The target is a bacterial molybdenum cofactor carrier.

Target sequence: MSGGQTGADRAALNWAMTRGVLHGGWCPRGRKAEDGTIGPDYRLTETPSDSYVQRTEWNVRDSDGTVILSLSRTLTGGSRRTAELAQQHGKPWLHLSKDANKGNAGERLRRFVQEHHIRVLNVAGPRASTEPDIGEFVRATLDLAFAAPSRP

Starting binder sequence: SNSGYEKISEEEFEDLVSQLPEEMREEVKEDLKEADSLKEDYMVNFNFIFKDKNGKTVELDLVVIGKNGKKHYYYYMYYYDDDQ

In silico complex, binder last:
């Protein structure tokens, strides 16, 4: 699941569509995002308001766990709020950053998914305006986390 | 709790940090100082993989949340099954 925003949200949805994985989530009323209106190919449902906070909370609430992906280890604003919402809802949450998780983010995410028996993963993180290069980190992390086990 | 991270006191956080190799301890100090300089609420993560005093490979995650001038500390620790 994801909120459909630019950056981490959009990269996770694009990854799911490319890999043939089911995708979804809540987006603000009007399908609002930083780059305008979220396209109809993203299978997102609108919340009653146009609040980014409401759709973030609903994605946390309606998932089994939340991963926050970023380039920087230090987050402010909405990404920090996502962790607080997960705590408030008693949901598992994990923060992975390229700067802190030096090459092991995907394996750490795989372990998080397994330990908490996550079937519906919420993916959050900074907007593209904050971290323009976040997309590659998101893709690489998800690829490794959901890769099939090594072949014989 | 169900969060996957365990909340700890400042004293427990400092004890965990003291167990890290010097380079990793300095990383924590430097990045927390930088986060504090933002003058706004923040969340900062650390991930370290190191050998403990018994030679076991350990992964330590630390998360620090700075909110309204107060810090909240969280950790997760994982012991790898070494083949030794």
């Amino acid at each position: 699941m994801s909120g459909g925003q630019t950056g981490a949200d959009r990269a996770a949805l694009n990854w799911a569509m490319t890999r043939g994985v089911l995708h979804g989530g809540w987006c603000p009323r009007g399908r609002k995002a930083e780059d305008g209106t979220i396209g109809p190919d993203y299978r997102l449902t609108e919340t009653p308001s146009d609040s980014y906070v409401q759709r973030t909370e609903w994605n946390v609430r309606d998932s089994d766990g939340t991963v926050i992906l970023s380039l920087s280890r230090t987050l402010t604003g909405g990404s920090r709020r996502t962790a607080e919402l997960a705590q408030q809802h008693g949901k598992p949450w994990l923060h992975l950053s390229k700067d802190a998780n030096k090459g092991n983010a995907g394996e750490r995410l795989r372990r998080f998914v397994q330990e908490h028996h996550i079937r519906v993963l919420n993916v959050a993180g900074p907007r593209a305006s904050t971290e323009p290069d976040i997309g590659e980190f998101v893709r690489a992390t998800l690829d490794l986390a959901f890769a099939a086990p090594s072949r014989p | 709790s169900n969060s996957g991270y365990e909340k700890i006191s400042e004293e427990e956080f400092e004890d965990l940090v003291s167990q890290l190799p010097e380079e990793m301890r300095e990383e924590v100090k430097e990045d927390l100082k930088e986060a504090d300089s933002l003058k706004e609420d923040y969340m900062v993560n650390f991930n370290f993989i190191f050998k403990d005093k018994n030679g076991k490979t350990v992964e330590l995650d630390l998360v620090v949340i700075g909110k309204n001038g107060k810090k909240h500390y969280y950790y997760y620790m994982y012991y790898y099954d070494d083949d030794q």

All structures and binding effects described here are computed predictions, and none has been measured.

Q: In the starting binder, helix residue Glu27 forms salt bridges with target Arg73 and Lys102, and Tyr78, in strand 3, rests against target Arg111. How does E27D/Y78P change affinity?

A: It probably lowers it greatly, so the starting design remains the template on which candidates are built. The complex cannot be modelled reliably. Proline may disrupt the strand, though the two substitutions are not separated.

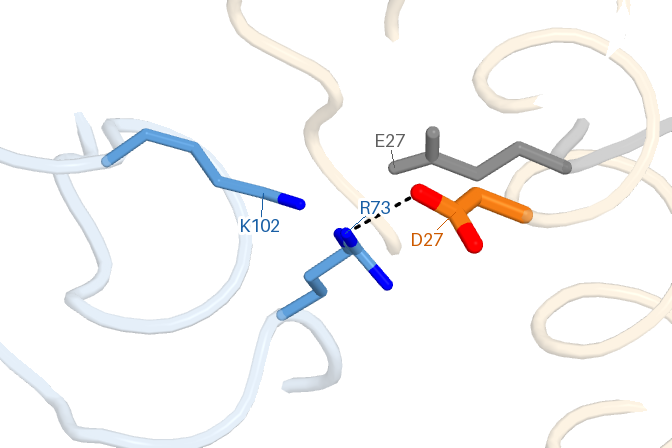
E27D is shown with target Arg73 and Lys102, with the old side chain gray, the new one orange and target residues blue. Each close-up shows one of several predicted models, with close polar atoms joined by dashes; some don't hold up in repeat predictions, and the text doesn't count them.

Q: In binder strand 1, Met43 contacts target Arg80, Ala83, Trp93 and His95, while Asn45 hydrogen-bonds to target Arg73, His95, Ser97 and Asn101. In brief, what is the expected effect of M43L/N45Q?

A: It is expected to enhance binding, and this candidate becomes the template. Both positions keep their backbone pairing with the target. Leu43 nestles against target Leu75, Trp93 and His95, and Gln45 retains its partners except Ser97. Branched leucine may fit this hydrophobic patch better, but either substitution could be responsible.

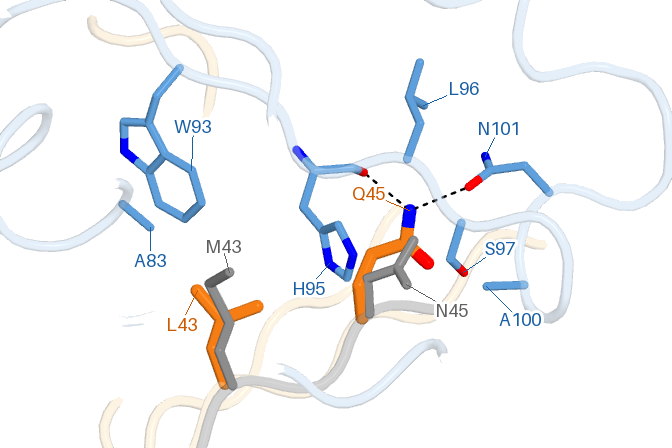
M43L/N45Q is shown with target Ala83, Trp93, His95, Leu96, Ser97, Ala100 and Asn101.

Q: Binder Gly4 grazes target His116, while Glu59 and Lys67, in strand 2, form salt bridges with target Arg111 and Glu84, respectively. True or false: G4A/E59D/K67L weakens predicted binding.

A: True, and by a wide margin. Ala4 still grazes His116, Asp59 keeps its bridge, and Leu67 touches Glu84 without pairing charges. Binder Ser3 and Gln45 each lose a backbone hydrogen bond, suggesting a disturbance beyond the substituted sites.

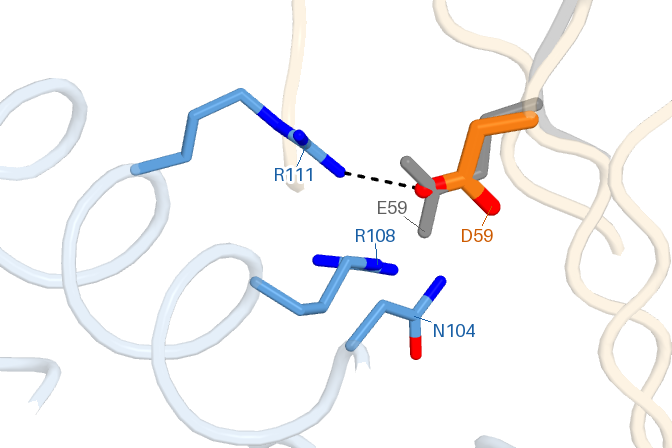
E59D is shown with target Asn104, Arg108 and Arg111.

Q: Binder Ser3, in the N-terminal loop, pairs with the backbone of target Trp93, and Ile65, in strand 2, skims target Gln87. What does S3L/I65M do to affinity?

A: It probably leaves it about unchanged, and the template stays. Leu3 keeps the pairing and reaches target Gln87, Gly90 and Lys91, while Met65 meets Trp93. The extra contact brings no evident benefit.

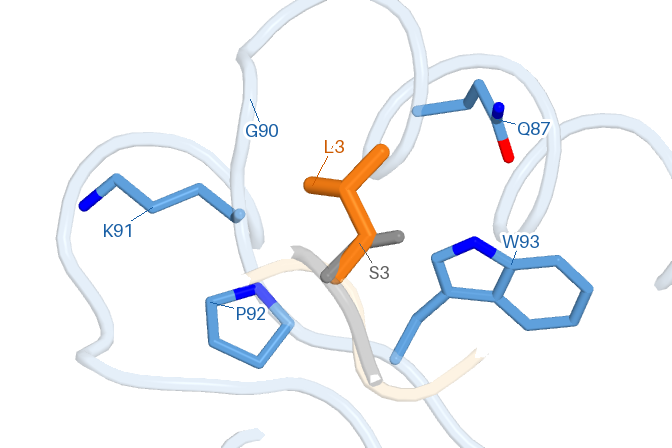
S3L is shown with target Gln87, Gly90, Lys91, Pro92 and Trp93.

Q: Binder Asp31, in helix 2, forms a salt bridge with target Arg73, and Val63, in strand 2, brushes target Trp93. What should we expect from D31L/V63M?

A: It is expected to diminish binding. Leu31 touches Arg73 without the bridge, and Met63 leans on Trp93. The pairing of binder Ser3 with Trp93 and the bridge from binder Glu27 to target Lys102 also disappear, so no single loss can be blamed.

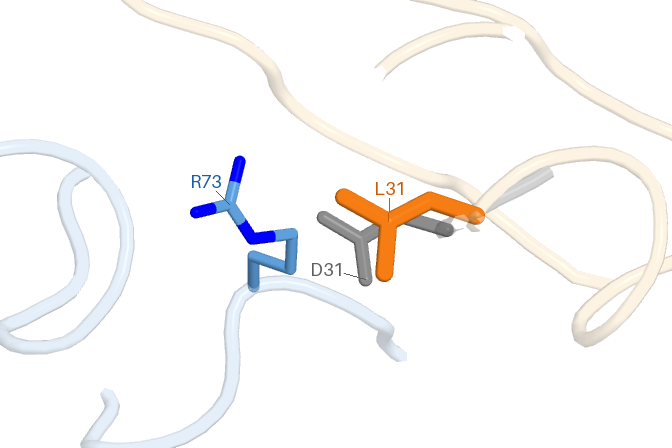
D31L is shown with target Arg73.

Q: Binder Asn2 skims target His116, and Ser3 pairs with target Trp93. Binder Tyr76, in strand 3, lies against target Arg108 and Glu115 and hydrogen-bonds to Arg111 and Glu115. True or false: with N2S/S3A/Y76M, predicted binding falls below the template's.

A: True, it is predicted to fall far below. Met76 only brushes target Leu94 and Arg108, and Ala3 bonds to His116 instead of Trp93. Losing tyrosine's ring and hydroxyl is a plausible cause, though the loop changes may contribute.

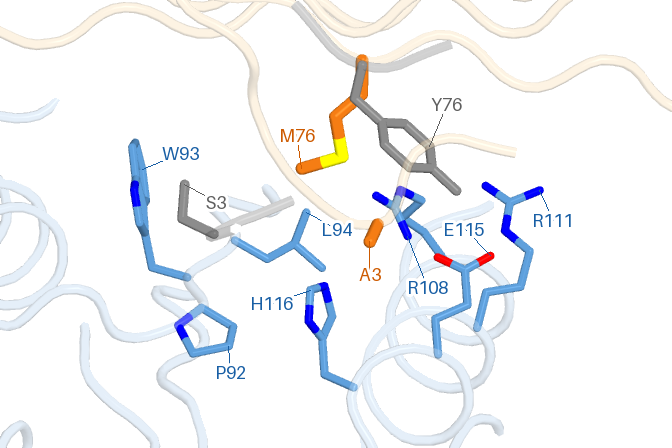
S3A/Y76M is shown with target Trp93, Leu94, Arg108, Arg111, Glu115 and His116.

Q: Binder Leu43 sits against target Leu75, Trp93 and His95. Binder Tyr76 engages target Arg108, Arg111 and Glu115, and loop residue Tyr80 grazes target Glu107 and Arg111. How does L43S/Y76R/Y80H change affinity?

A: It probably lowers it sharply. Ser43 keeps only its backbone bond, and His80 remains peripheral. Arg76 bridges to Glu115 but brings positive charge near Arg108. Lost packing and charge repulsion may both count.

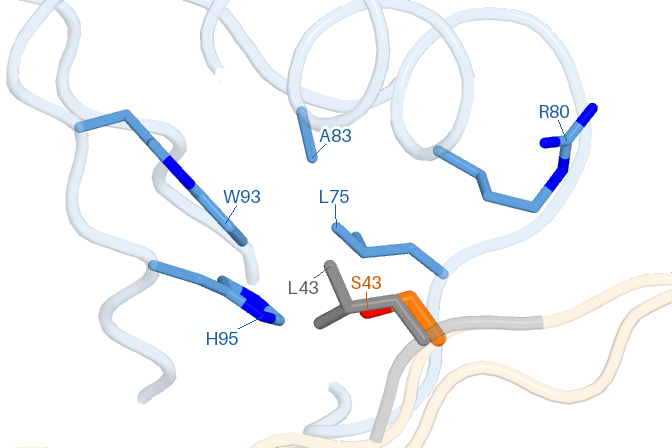
L43S is shown with target Leu75, Arg80, Ala83, Trp93 and His95.

Q: Binder Glu27 bridges to target Arg73 and Lys102, loop residue Asp41 touches target Arg80, and Val44, in strand 1, touches target Arg73. Briefly, what is the expected effect of E27D/D41W/V44H?

A: Binding is expected to diminish greatly. Trp41 adds contact with target Glu84 and His44 hydrogen-bonds to target Thr74, but Asp27 loses both bridges, and other contacts with Arg73 fall away. Aspartate may be too short to reach from position 27.

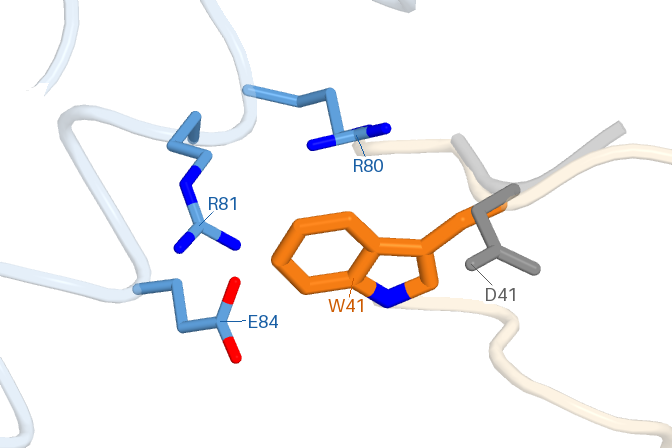
D41W is shown with target Arg80, Arg81 and Glu84.

Q: Binder Asn2 just reaches target His116, while Glu27 pairs with target Arg73 and Lys102. True or false: N2S/E27W makes predicted binding weaker than the template's.

A: True, it is predicted to bind less well. Ser2 stays at the margin, and Trp27 finds no lasting partner. As with aspartate at this position, the missing salt bridges are a likely cost.

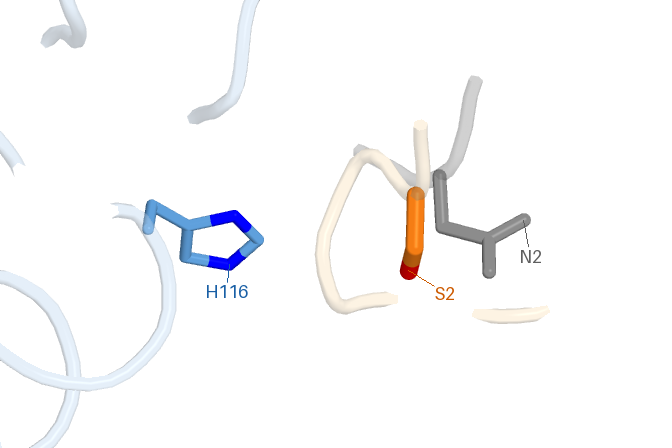
N2S is shown with target His116.

Q: Binder Asp41 touches target Arg80, and Tyr42 skims the target loop around Leu75. Binder Gln45 hydrogen-bonds to target Arg73, His95 and Asn101. How does D41M/Y42G/Q45Y alter affinity?

A: It probably lowers it a great deal. Tyr45 keeps those bonds and adds contact with target Leu96, Ser97 and Ala100, but Met41 leaves Arg80 and binder Glu40 leaves target Thr76. Glycine may loosen strand 1, or the bulky tyrosine may strain the fit.

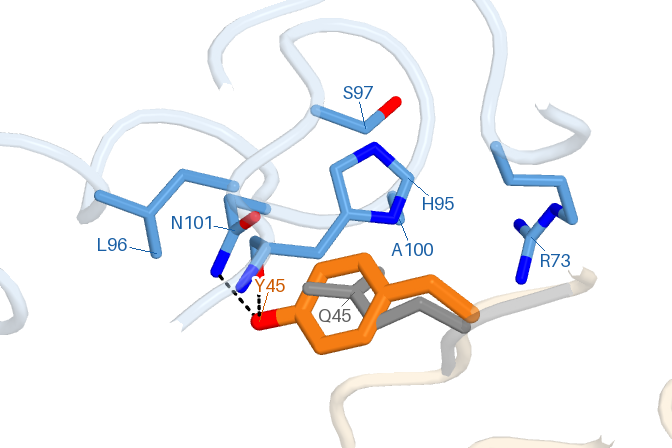
Q45Y is shown with target Arg73, His95, Leu96, Ser97, Ala100 and Asn101.

Q: Binder Ser3 pairs with target Trp93. In strand 3, Tyr74 hydrogen-bonds to target Gln87 and Tyr78 rests against target Arg111. What should S3L/Y74T/Y78H do?

A: It is expected to weaken binding. The binder shifts position, Leu3 loses lasting contact, Thr74 only grazes Gln87, and His78 moves to target His116. Since S3L was tolerated earlier, replacing the tyrosines seems the likelier cause.

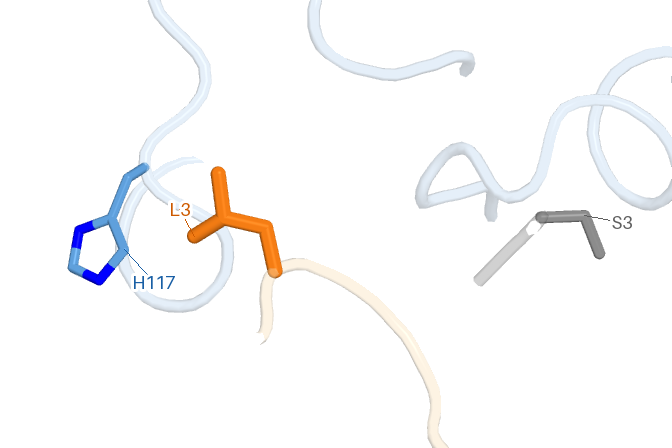
S3L is shown with target His117, with the old binder laid onto the new pose.

Q: Binder Tyr5 lies against target Trp93 and Leu94 and bonds to the backbone of His95. Binder Asp41 touches target Arg80, and Leu43 covers the hydrophobic patch. True or false: Y5F/D41E/L43D reduces predicted binding.

A: False, it is predicted to bind about as well, and the template stays. Phe5 keeps only Leu94. Asp43 retains its backbone bond but turns to Arg80, with which Glu41 now forms a salt bridge. Charge attraction may offset the lost packing.

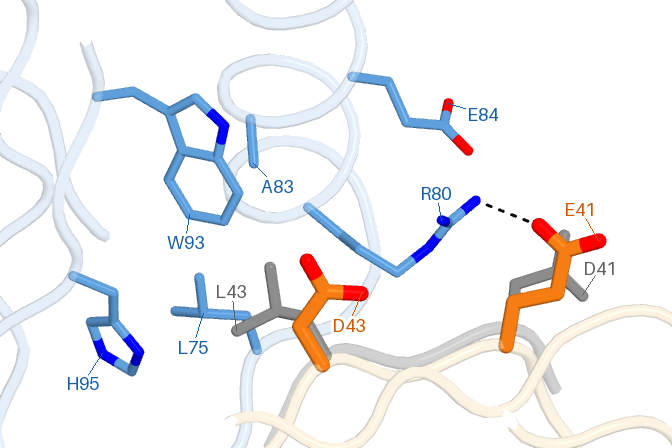
D41E/L43D is shown with target Leu75, Arg80, Ala83, Glu84, Trp93 and His95.

Q: Binder Gly4 grazes target His116, Asp31 bridges to target Arg73, and loop residue Asp81 has no lasting target partner. How does G4A/D31G/D81P change affinity?

A: It probably raises it, and this candidate becomes the template. Ala4 meets target Phe112, while Gly31 and Pro81 make no stable contact. Binder Glu27 now also lies against Arg73, and binder Ser3 loses its backbone pairing. Alanine's methyl group against an aromatic ring may help, although its share is not isolated and G4A also appeared in a much poorer candidate.

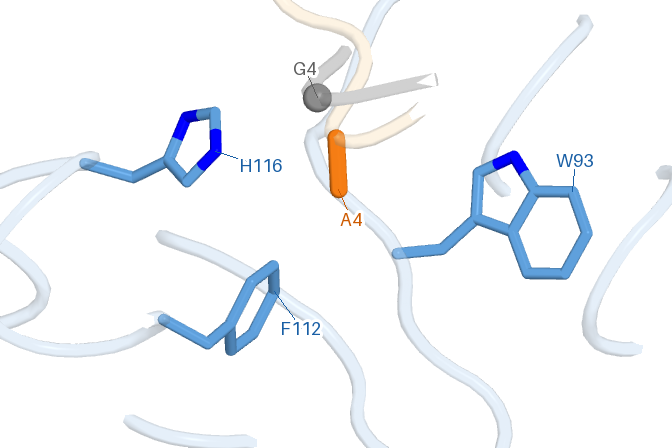
G4A is shown with target Trp93, Phe112 and His116.

Q: In this template, Ser3 skims target His116, Lys56 in strand 2 has no regular target contact, and Lys67 bridges to target Glu84. What is the expected effect of S3L/K56R/K67L?

A: Essentially none is expected, and the template is kept. Leu3 touches target Gly90, Arg56 stays unengaged, and Leu67 gives up the bridge. Either that bridge matters little or new loop contacts make up for it.

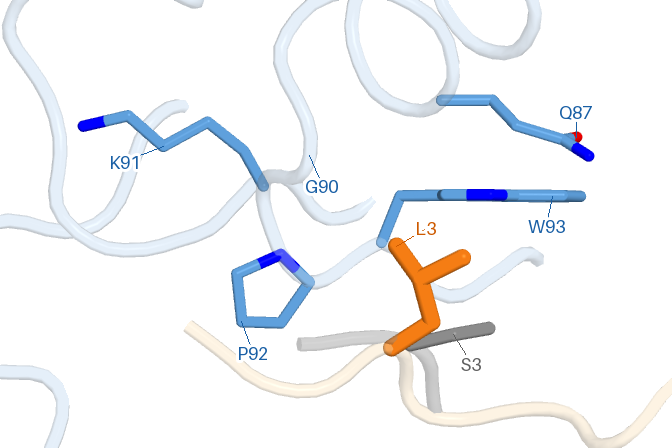
S3L is shown with target Gln87, Gly90, Lys91, Pro92 and Trp93.

Q: Binder Glu59 forms a salt bridge with target Arg111, and Tyr74 hydrogen-bonds to target Gln87. True or false: with E59D/Y74F, predicted binding falls short of the template's.

A: True, it is predicted to be weaker. Asp59 keeps the bridge, but Phe74 lacks the hydroxyl for the hydrogen bond. That bond also vanished with Y5F/D41E/L43D at no net cost, so the shorter acid at position 59 may share the blame.

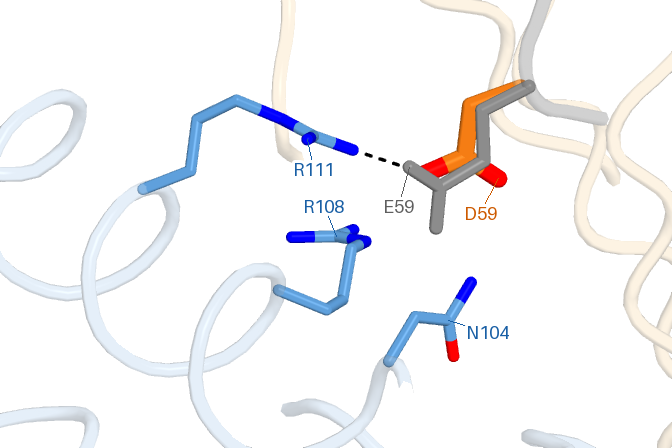
E59D is shown with target Asn104, Arg108 and Arg111.

Q: Binder Ser3 brushes target His116, and Gln45 bonds to target Asn101 and the backbones of Arg73 and His95. What does S3E/Q45E do to affinity?

A: It probably lowers it severely. Glu3 remains peripheral. Glu45 gains bonds to target Ser97 and a salt bridge with target Arg108, but loses the bond to His95. Glutamate cannot donate a hydrogen bond as glutamine's amide does, and partly burying its charge may be costly.

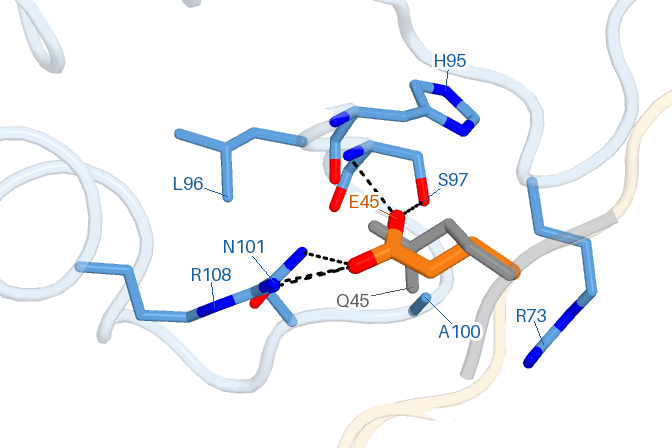
Q45E is shown with target Arg73, His95, Leu96, Ser97, Ala100, Asn101 and Arg108.

Q: Binder Ser3 still grazes target His116, and Lys67 still pairs with target Glu84. In short, what should we expect from S3L/K67L without K56R?

A: Binding is expected to stay about the same, so the template is retained. Leu3 meets target Gly90 and Lys91, Leu67 loses the bridge, and binder Tyr74 loses its bond to target Gln87. The similar outcome suggests that K56R made little difference.

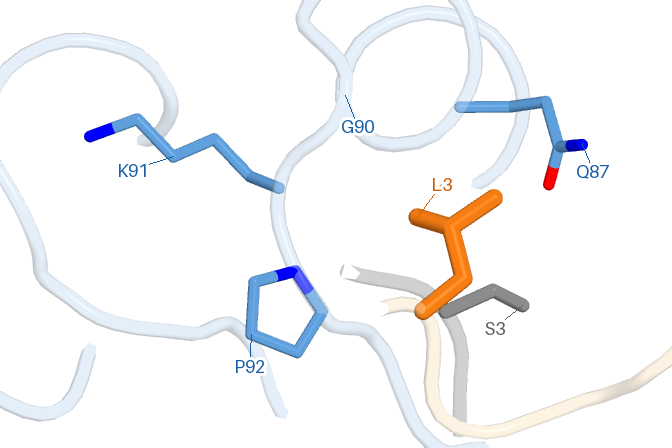
S3L is shown with target Gln87, Gly90, Lys91 and Pro92.

Q: Binder Tyr42 lightly touches target Thr74, Leu75, Thr76 and Arg80, while Tyr76 engages target Arg108, Arg111 and Glu115. True or false: Y42Q/Y76E weakens predicted binding.

A: True, and the predicted loss is large. Gln42 keeps the same light contacts, while Glu76 bridges to Arg108 but sits near the negative Glu115. This mirrors Y76R: either charge meets a like charge here, which may be why neutral tyrosine suits the site.

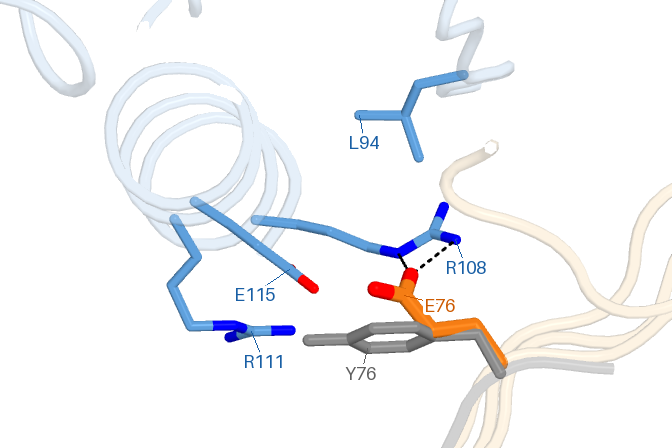
Y76E is shown with target Leu94, Arg108, Arg111 and Glu115.

The best design overall carries G4A/D31G/M43L/N45Q/D81P. Its interface is modelled with confidence, and it is predicted to bind far better than the starting binder.

Final binder sequence: SNSAYEKISEEEFEDLVSQLPEEMREEVKEGLKEADSLKEDYLVQFNFIFKDKNGKTVELDLVVIGKNGKKHYYYYMYYYPDDQ

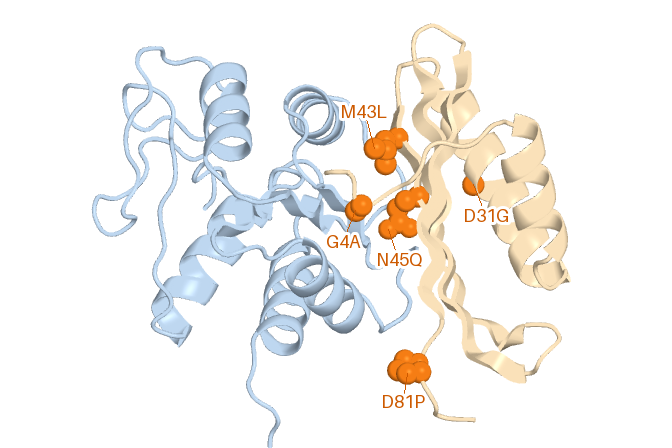
The final complex is shown with the target pale blue, the binder pale orange and side chains that differ from the start as orange spheres.

Against this target, the predictions favor a binder strand whose positions 43 and 45 pair with the backbones of target Leu75 and Arg73. Leucine at 43 suits the patch around target Trp93, although aspartate is tolerated alongside Y5F/D41E. Position 45 appears to want a neutral amide, with glutamine in the best design.

Around that strand, they favor binder Tyr76 at the mixed charges of target Arg108, Arg111 and Glu115, flanked by binder Tyr74 and Tyr78. They prefer glutamate's reach at binder position 27, facing target Arg73 and Lys102, and perhaps at 59, facing target Arg111. Binder Ala4 and Tyr5 supply nonpolar contact with target Phe112, Trp93 and Leu94. Binder position 3 can accept leucine, and the salt bridges from 31 and 67 appear dispensable.

Because the substitutions come in groups, the cautions are inferences. The predictions argue against shortening or removing the acid at 27, placing a charge at 45 or 76, putting proline or glycine in the strands, and assuming that more contacts mean tighter binding.